A nanobody against the heme response regulator HssR: a walk-through of its mutations

The target is the heme response regulator HssR from Bacillota, possibly a single domain of it, and the binder is a nanobody.

Target sequence: MVKPFKLGELGARVEAHLRRENRGDSGSTAKFFDSLAINYDKRQVSYQDKEIPLTKKEFDIVELLTRNPGQVFDKERIYEVIWGYDGEGNSSIIVEHIRRIRKKFMEYTEKNYIETVWGIGYKWEN
Starting binder sequence: QVQLQESGGGLVQAGGSLRLSCAASGSNGIINIMGWYRQAPGKQREFVAISFLTRINYAGSVKGRFTISRDNAKNTVYLQMNSLEPEDTAVYYCNVNWGGSKYWGQGTQVTVSA

Predicted structure:
Amino acid sequence: MVKPFKLGELGARVEAHLRRENRGDSGSTAKFFDSLAINYDKRQVSYQDKEIPLTKKEFDIVELLTRNPGQVFDKERIYEVIWGYDGEGNSSIIVEHIRRIRKKFMEYTEKNYIETVWGIGYKWEN
Amino acid sequence: QVQLQESGGGLVQAGGSLRLSCAASGSNGIINIMGWYRQAPGKQREFVAISFLTRINYAGSVKGRFTISRDNAKNTVYLQMNSLEPEDTAVYYCNVNWGGSKYWGQGTQVTVSA
Repeated sequence: MVKPFKLGELGARVEAHLRRENRGDSGSTAKFFDSLAINYDKRQVSYQDKEIPLTKKEFDIVELLTRNPGQVFDKERIYEVIWGYDGEGNSSIIVEHIRRIRKKFMEYTEKNYIETVWGIGYKWEN
Repeated sequence: QVQLQESGGGLVQAGGSLRLSCAASGSNGIINIMGWYRQAPGKQREFVAISFLTRINYAGSVKGRFTISRDNAKNTVYLQMNSLEPEDTAVYYCNVNWGGSKYWGQGTQVTVSA
């Protein structure tokens, strides 16, 4: 084999074709946003094939946003979906979690994937 | 435009069971986030249960007694309510997220007698 890197690149393109429908997506195993890859089965986020280490709750938030791109979620809804009301704390912890996710992403890219919609909540930039 | 239709409410004795249904129409795809809320007389509306794909969360007061489930082919969410208590008496509302908005049903009354 004279072109070993083609195999990895081809696999990524096949995955993109398999997940071409995004809105209302409940069955995808992965999504790609330029160089960012979200693997739902492995619960991993990577940028240019390097894993961005997220906590369980940080990944849960990224999953919520990336499976519903462009939808705005307020802090209360994010808290309900990820923690429920039998967990510790309240929706105020969402601000800190988003800050941590953004900080971790900035170690790998300058692109801002999570937008604050002031007065409303957060959404994933398509 | 999503429209929600709840059903399954009624009068039941304490210790009994009811199953609520909420059918969503008017979406052009599967609704990923569906939930239940309730409002007792003189109280604020409170969270009961929510489903996002396989992730399910409950309010502490109903955990172990209530079970949320869904049928994606029908865009329908269910709430199985077991071991009902008089404090569960409320109007129960279905809620979904679709297209950047939250949608609410008209509600169904659940009354639990002692």

The structures and the binding effects described here were all computed, and none was measured. Residues are numbered sequentially along each chain.

The first candidate carried L53Y + N57S, both in CDR2, the second of the nanobody's three binding loops. One would expect this variant, compared with the starting design, to bind the target much more weakly. In the parent, L53 packed against S26 and R67 of the target, while the side chain of N57 hydrogen-bonded to the backbone of E80 and V81 and packed on G84. The model could not place the variant with confidence, so its new contacts are unknown. Serine is shorter than asparagine and may not have reached as well, but the two mutations were not separated. The parent stayed.

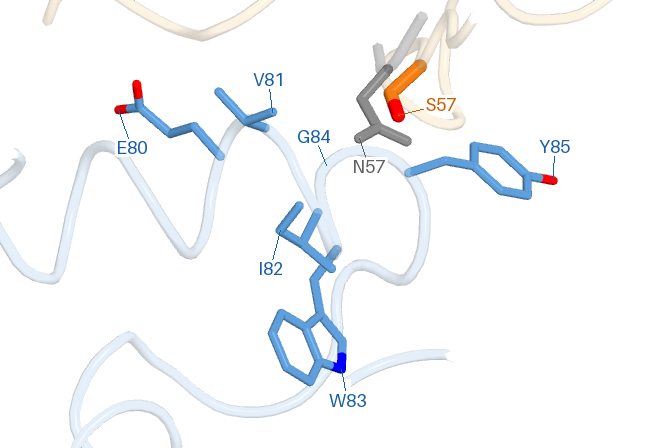
Close-up of N57S, with the old binder side chain in gray, the new one in orange and target residues E80, V81, I82, W83, G84 and Y85 in blue. In every panel, a dashed line is a polar contact in that particular model; only those that persist from model to model count as bonds in the text.

The second candidate combined I30T in CDR1, F52Y in CDR2 and N95W in CDR3. When introduced into this binder, I30T + F52Y + N95W was predicted to impair binding to the target severely. I30 had only grazed G24 and S26. F52 was more engaged, packing among E63, L64, R67 and V81, and N95 hydrogen-bonded to R77. No reliable placement emerged for the variant. Tryptophan is much bulkier than asparagine and lacks its amide, which may have cost the R77 bond, though the loss cannot be assigned to any one mutation. The parent was kept.

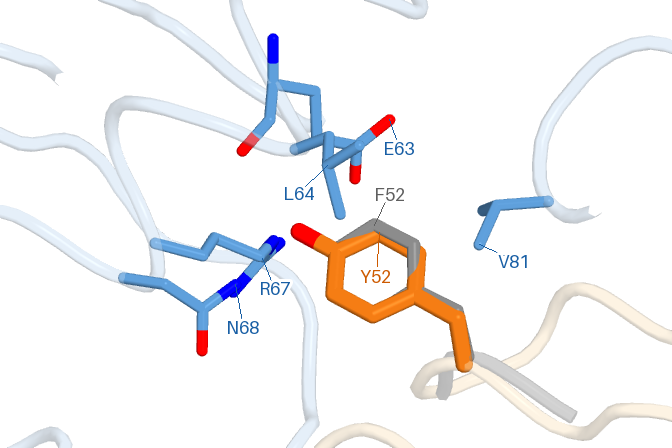
Close-up of F52Y, with target residues E63, L64, R67, N68 and V81.

Next came S101Q, in CDR3. Entry for S101Q; relative to the parent, predicted binding persisted essentially unchanged. Neither the serine nor the longer glutamine made a steady contact with the target, which fits the flat result. With nothing gained, the parent was retained.

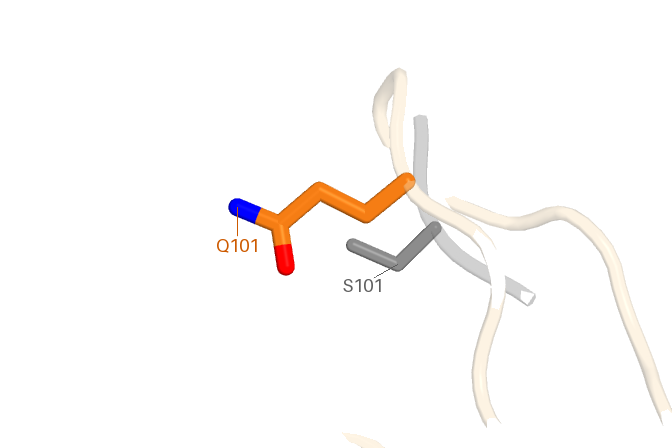
Close-up of S101Q, where no target residue is close enough to be drawn.

The fourth candidate paired N32I in CDR1 with N95Q in CDR3. One would expect the N32I + N95Q variant, compared with the parent, to bind the target much more weakly. N32 had hydrogen-bonded to N68 of the target, and N95 to R77. The variant's pose was too uncertain to read contacts from. Isoleucine has no polar group in its side chain, so the N68 bond could not have survived; glutamine keeps the amide but is longer. How much each mutation contributed is unknown. The parent stayed in place.

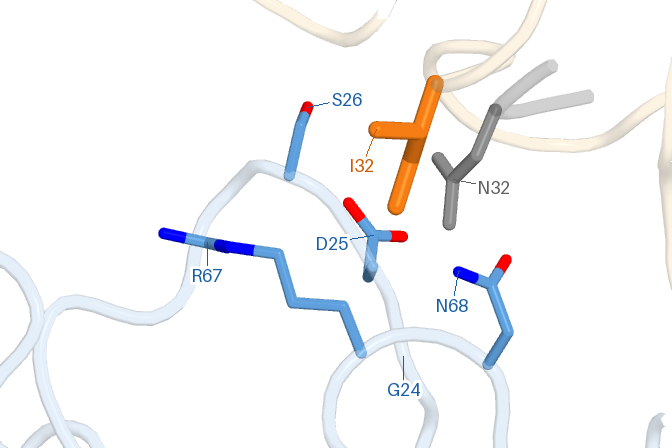
Close-up of N32I, with target residues G24, D25, S26, R67 and N68.

The fifth candidate changed two neighbours in CDR1, N32S + I33W. When introduced into this binder, the pair was predicted to impair binding to the target severely. Before the change, N32 bonded to N68, and I33 packed against L64, F73 and R77. Again the model settled on no dependable pose. Tryptophan may simply have been too large for the space isoleucine filled, but the accompanying serine leaves that open. The parent was unchanged.

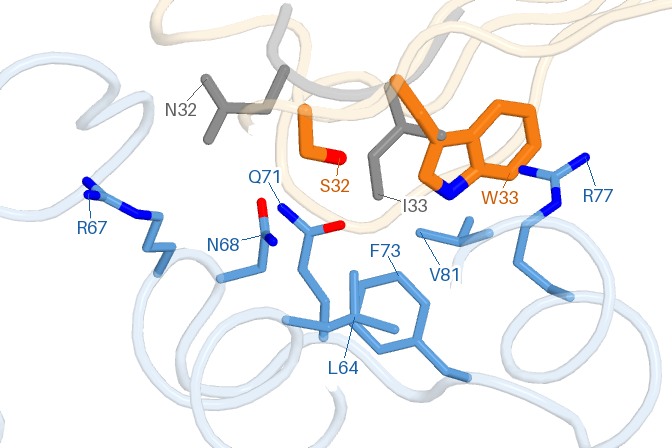
Close-up of I33W and N32S, the variant laid onto the earlier design's pose, with target residues L64, R67, N68, Q71, F73, R77 and V81.

The sixth candidate joined I33L in CDR1 to G100K and K102E in CDR3. Entry for I33L + G100K + K102E; relative to the parent, predicted binding improved. L33 packed on F73 alone, a narrower contact than isoleucine had made. K100 packed on G70, where glycine had barely brushed Q71 and V72. K102 had paired with D74 while sitting close to the like-charged R77; E102 instead formed a salt bridge with R77. Replacing that repulsion with attraction may have helped, though the three mutations were not tested apart. N97 and the backbone of S101 also gained hydrogen bonds to Q71. This candidate became the new parent.

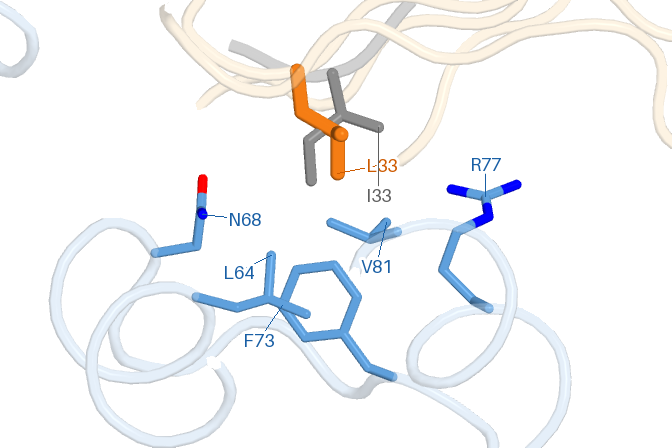
Close-up of I33L, with target residues L64, N68, F73, R77 and V81.

On that background came G99D, in CDR3. One would expect the G99D variant, compared with the parent, to bind the target more tightly. The contacts explain little of this: G99 had barely touched Q71, and D99 made no steady contact of its own. Nearby, N97 gained packing on Q71. An acidic side chain in the neighbourhood of the basic R23 may have been mildly favourable, but that is a tentative reading. G99D was carried forward.

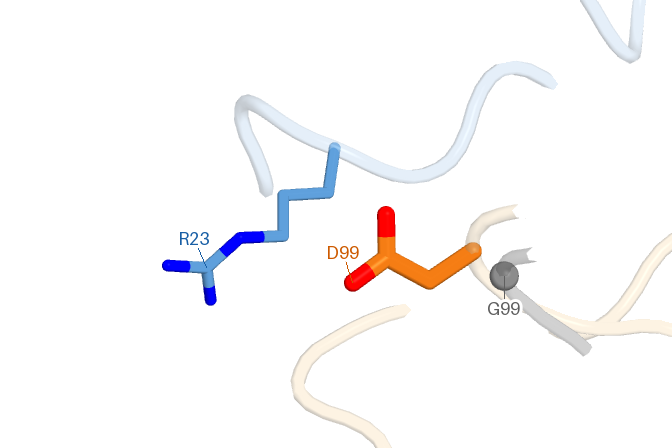
Close-up of G99D, with target residue R23.

The eighth candidate held T54S in CDR2 and N97P in CDR3. When introduced into this binder, T54S + N97P was predicted to improve binding to the target. Position 54 touched nothing steadily before or after. N97 had hydrogen-bonded to Q71 and packed on it; P97 gave up the hydrogen bond but packed on both Q71 and F73. Proline's nonpolar ring suits the aromatic F73, a plausible source of the gain, although T54S was not tested alone. Elsewhere, the backbones of N28 and W98 gained hydrogen bonds to R23 and Q71, and N32 packed on D25. Both mutations entered the new parent.

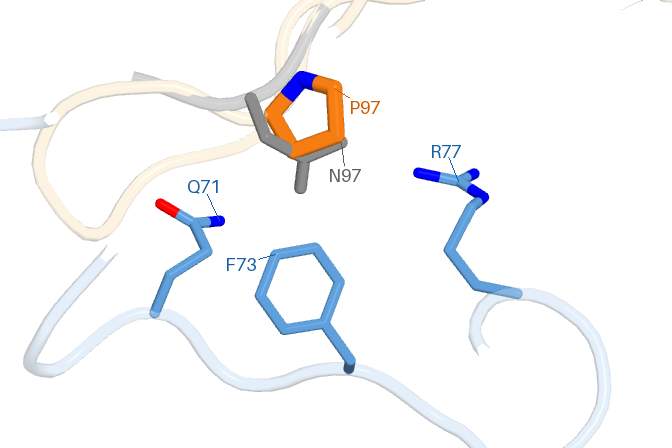
Close-up of N97P, with target residues Q71, F73 and R77.

N32S now returned, this time by itself. Entry for N32S; relative to the parent, predicted binding deteriorated. N32 had become a busy residue: its side chain hydrogen-bonded to N68 and to the backbone of D25 and R67, and packed on D25 and S26. S32 only grazed S26 and N68. Serine is polar but shorter, and probably could not span the same set of partners. L33 gained packing on V81, evidently without making up the loss. The parent kept its asparagine.

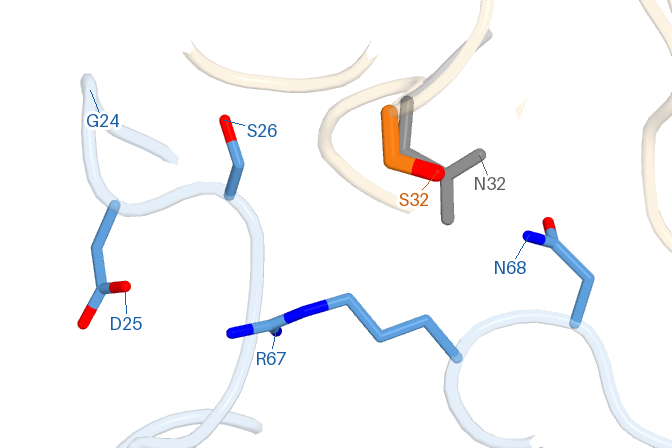
Close-up of N32S, with target residues G24, D25, S26, R67 and N68.

The tenth candidate was K100R, in CDR3. One would expect the K100R variant, compared with the parent, to bind the target just as tightly. Both side chains packed on G70, and the backbone at this position hydrogen-bonded to Q71 in either case. Lysine and arginine are both long and positively charged, so the similar result is unsurprising. K100 remained in the parent.

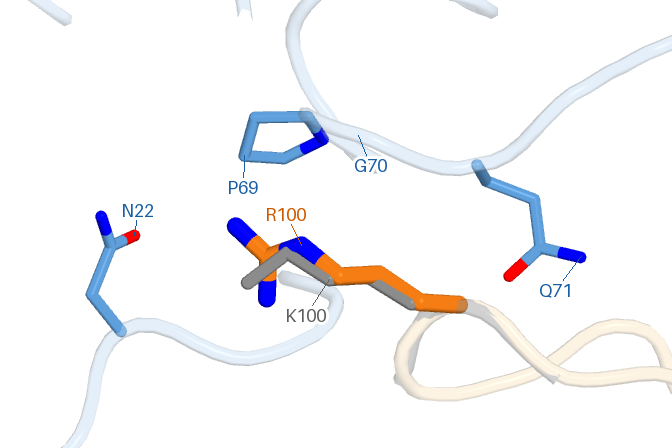
Close-up of K100R, with target residues N22, P69, G70 and Q71.

The next candidate combined N32H in CDR1 with R55N and Y58M in CDR2. When introduced into this binder, N32H + R55N + Y58M was predicted to impair binding to the target severely. H32 lost all of asparagine's steady contacts. R55 had formed a salt bridge with D60 and packed on D60 and V81, despite lying near the like-charged R43 and K57; N55 offered only a hydrogen bond to the backbone of V81. Position 58 was marginal throughout. Losing the charge that paired with D60 is a likely part of the damage, but the shares cannot be divided. The parent stood.

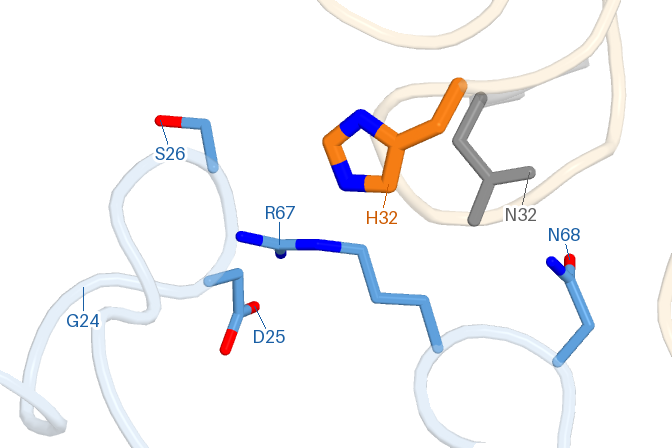
Close-up of N32H, with target residues G24, D25, S26, R67 and N68.

W98G, in CDR3, followed. Entry for W98G; relative to the parent, predicted binding deteriorated sharply. W98 had packed on G24 while its backbone hydrogen-bonded to Q71. G98 made a backbone hydrogen bond to V72 instead, and N32 lost its contacts with D25. Glycine has no side chain to replace the broad tryptophan surface, which probably accounts for much of the loss. The parent kept W98.

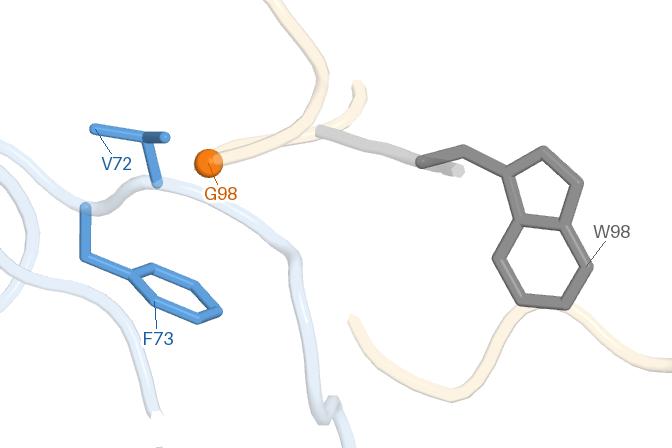
Close-up of W98G, the old binder laid onto the new pose, with target residues V72 and F73.

The following candidate was D99L, also in CDR3. One would expect the D99L variant, compared with the parent, to bind the target much more weakly. D99 had only skimmed R23 and Q71, and L99 only skimmed V72, so direct contacts do not account for so large a drop. Leucine does remove a negative charge near R23, which may have contributed. Around it, W98 lost its packing on G24, and N32 its bond to the backbone of D25. D99 stayed in the parent.

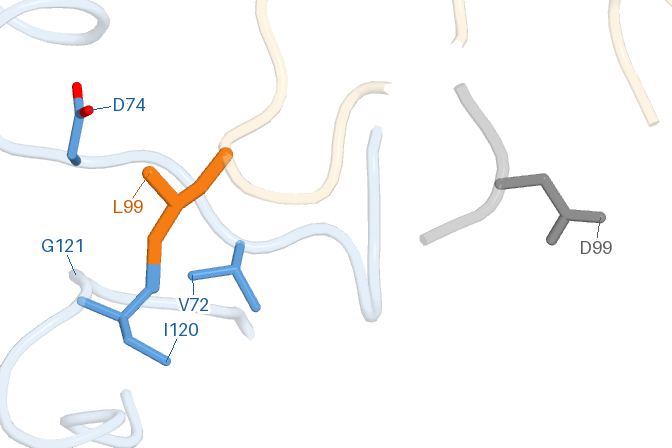
Close-up of D99L, the old binder laid onto the new pose, with target residues V72, D74, I120 and G121.

F52Y was then tried alone in CDR2. When introduced into this binder, F52Y was predicted to impair binding to the target. F52 packed on E63, L64, R67 and V81, whereas Y52 kept only L64 and V81. The added hydroxyl probably sat poorly in a contact that phenylalanine made through its nonpolar ring. N32 also lost some of its contacts. The parent retained F52.

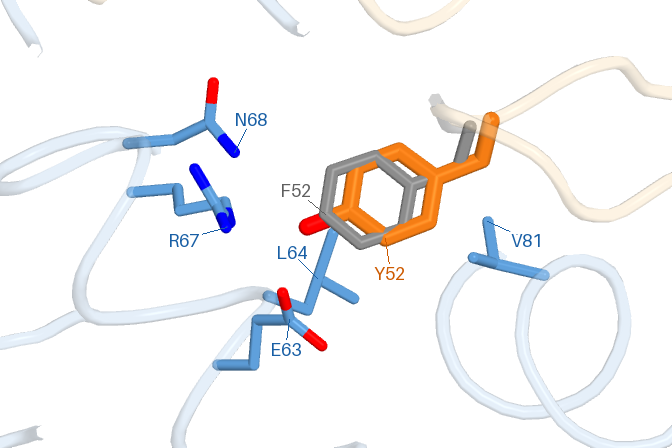
Close-up of F52Y, with target residues E63, L64, R67, N68 and V81.

Then came G29K in CDR1 with N57F in CDR2. Entry for G29K + N57F; relative to the parent, predicted binding deteriorated sharply. Position 29 made no steady contact either way. F57 packed on V81, I82 and G84, but phenylalanine cannot form the side-chain hydrogen bonds that N57 made to the backbone of E80 and V81. Those lost bonds may explain the drop better than the added packing would suggest, though G29K was not tested separately. The parent was kept.

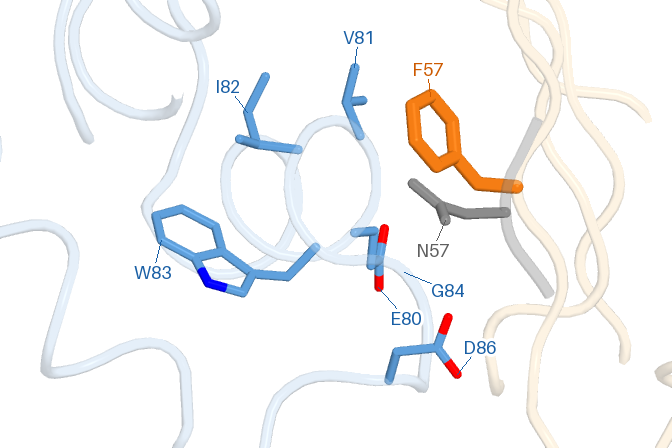
Close-up of N57F, with target residues E80, V81, I82, W83, G84 and D86.

The next candidate, L33A, shortened a CDR1 side chain. One would expect the L33A variant, compared with the parent, to bind the target much more weakly. L33 had packed on F73; with alanine, the model no longer found a pose it could trust. Alanine is probably too small to fill the space beside that aromatic ring. L33 remained.

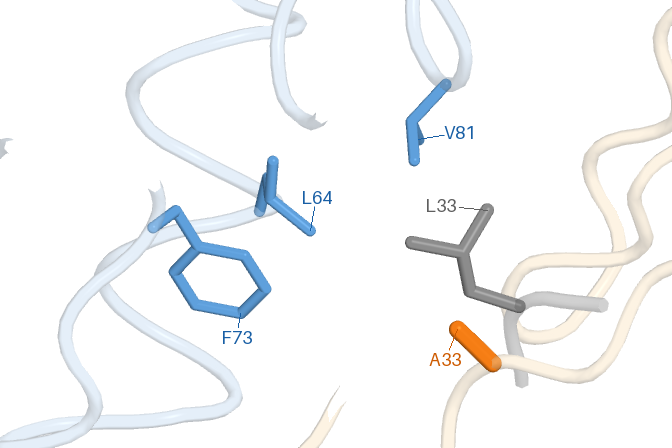
Close-up of L33A, with target residues L64, F73 and V81.

At the same position, L33V was tried. When introduced into this binder, L33V was predicted to impair binding to the target, though less severely than alanine had. V33 still packed on F73, and Y37 and I50 gained packing on R77 and E80. Against that, N32 lost its contacts with D25, and the N28 backbone its bond to R23. Valine is smaller than leucine and may have filled the space less well. The parent was left as it stood.

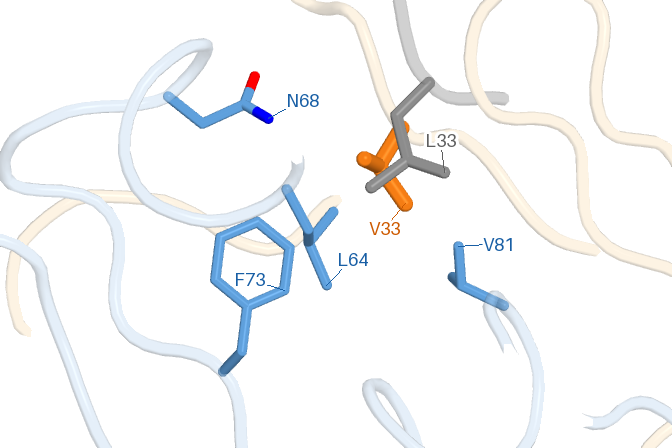
Close-up of L33V, with target residues L64, N68, F73 and V81.

The best design overall was therefore the parent set by T54S + N97P, which also carries I33L, G100K, K102E and G99D. It was predicted to bind far better than the starting design, with a confidently modelled interface.

Final binder sequence: QVQLQESGGGLVQAGGSLRLSCAASGSNGIINLMGWYRQAPGKQREFVAISFLSRINYAGSVKGRFTISRDNAKNTVYLQMNSLEPEDTAVYYCNVPWDKSEYWGQGTQVTVSA

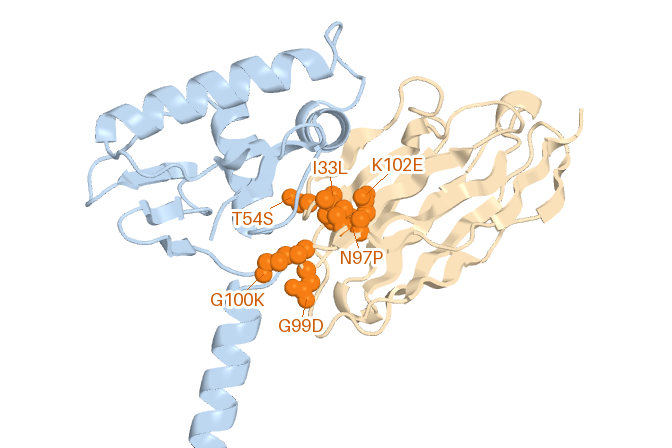
The whole final complex, with the target in pale blue, the binder in pale orange and the side chains that differ from the start as orange spheres.

What the predictions favor is a binder that meets this target with all three loops. In CDR1, position 32 needs asparagine, which reaches D25, R67 and N68; serine alone was worse. Position 33 needs a mid-sized nonpolar side chain against F73: leucine outdid valine and alanine, while its advantage over isoleucine was never isolated.

In CDR2, position 52 favors phenylalanine over tyrosine. Asparagine at 57 and arginine at 55 look valuable for bonding to the E80 and V81 backbone and for pairing with D60, though their replacements were tested only in company. The same caution applies to N95, which bonds to R77.

In CDR3, tryptophan at 98 should be kept, and an acid at 99 is preferred to glycine or leucine, for reasons the contacts only partly show. A long positive side chain suits position 100, where lysine and arginine were equivalent. Proline at 97 and glutamate at 102, facing F73 and R77 respectively, arrived in successful combinations, so their individual worth is likely but unproven.

The things to avoid are trimming side chains that fill space at 33 and 98, giving up the polar reach of N32, and placing positive charge beside R77. Position 101 tolerated a change of side chain, at least in the starting design, and is a less promising place to seek gains.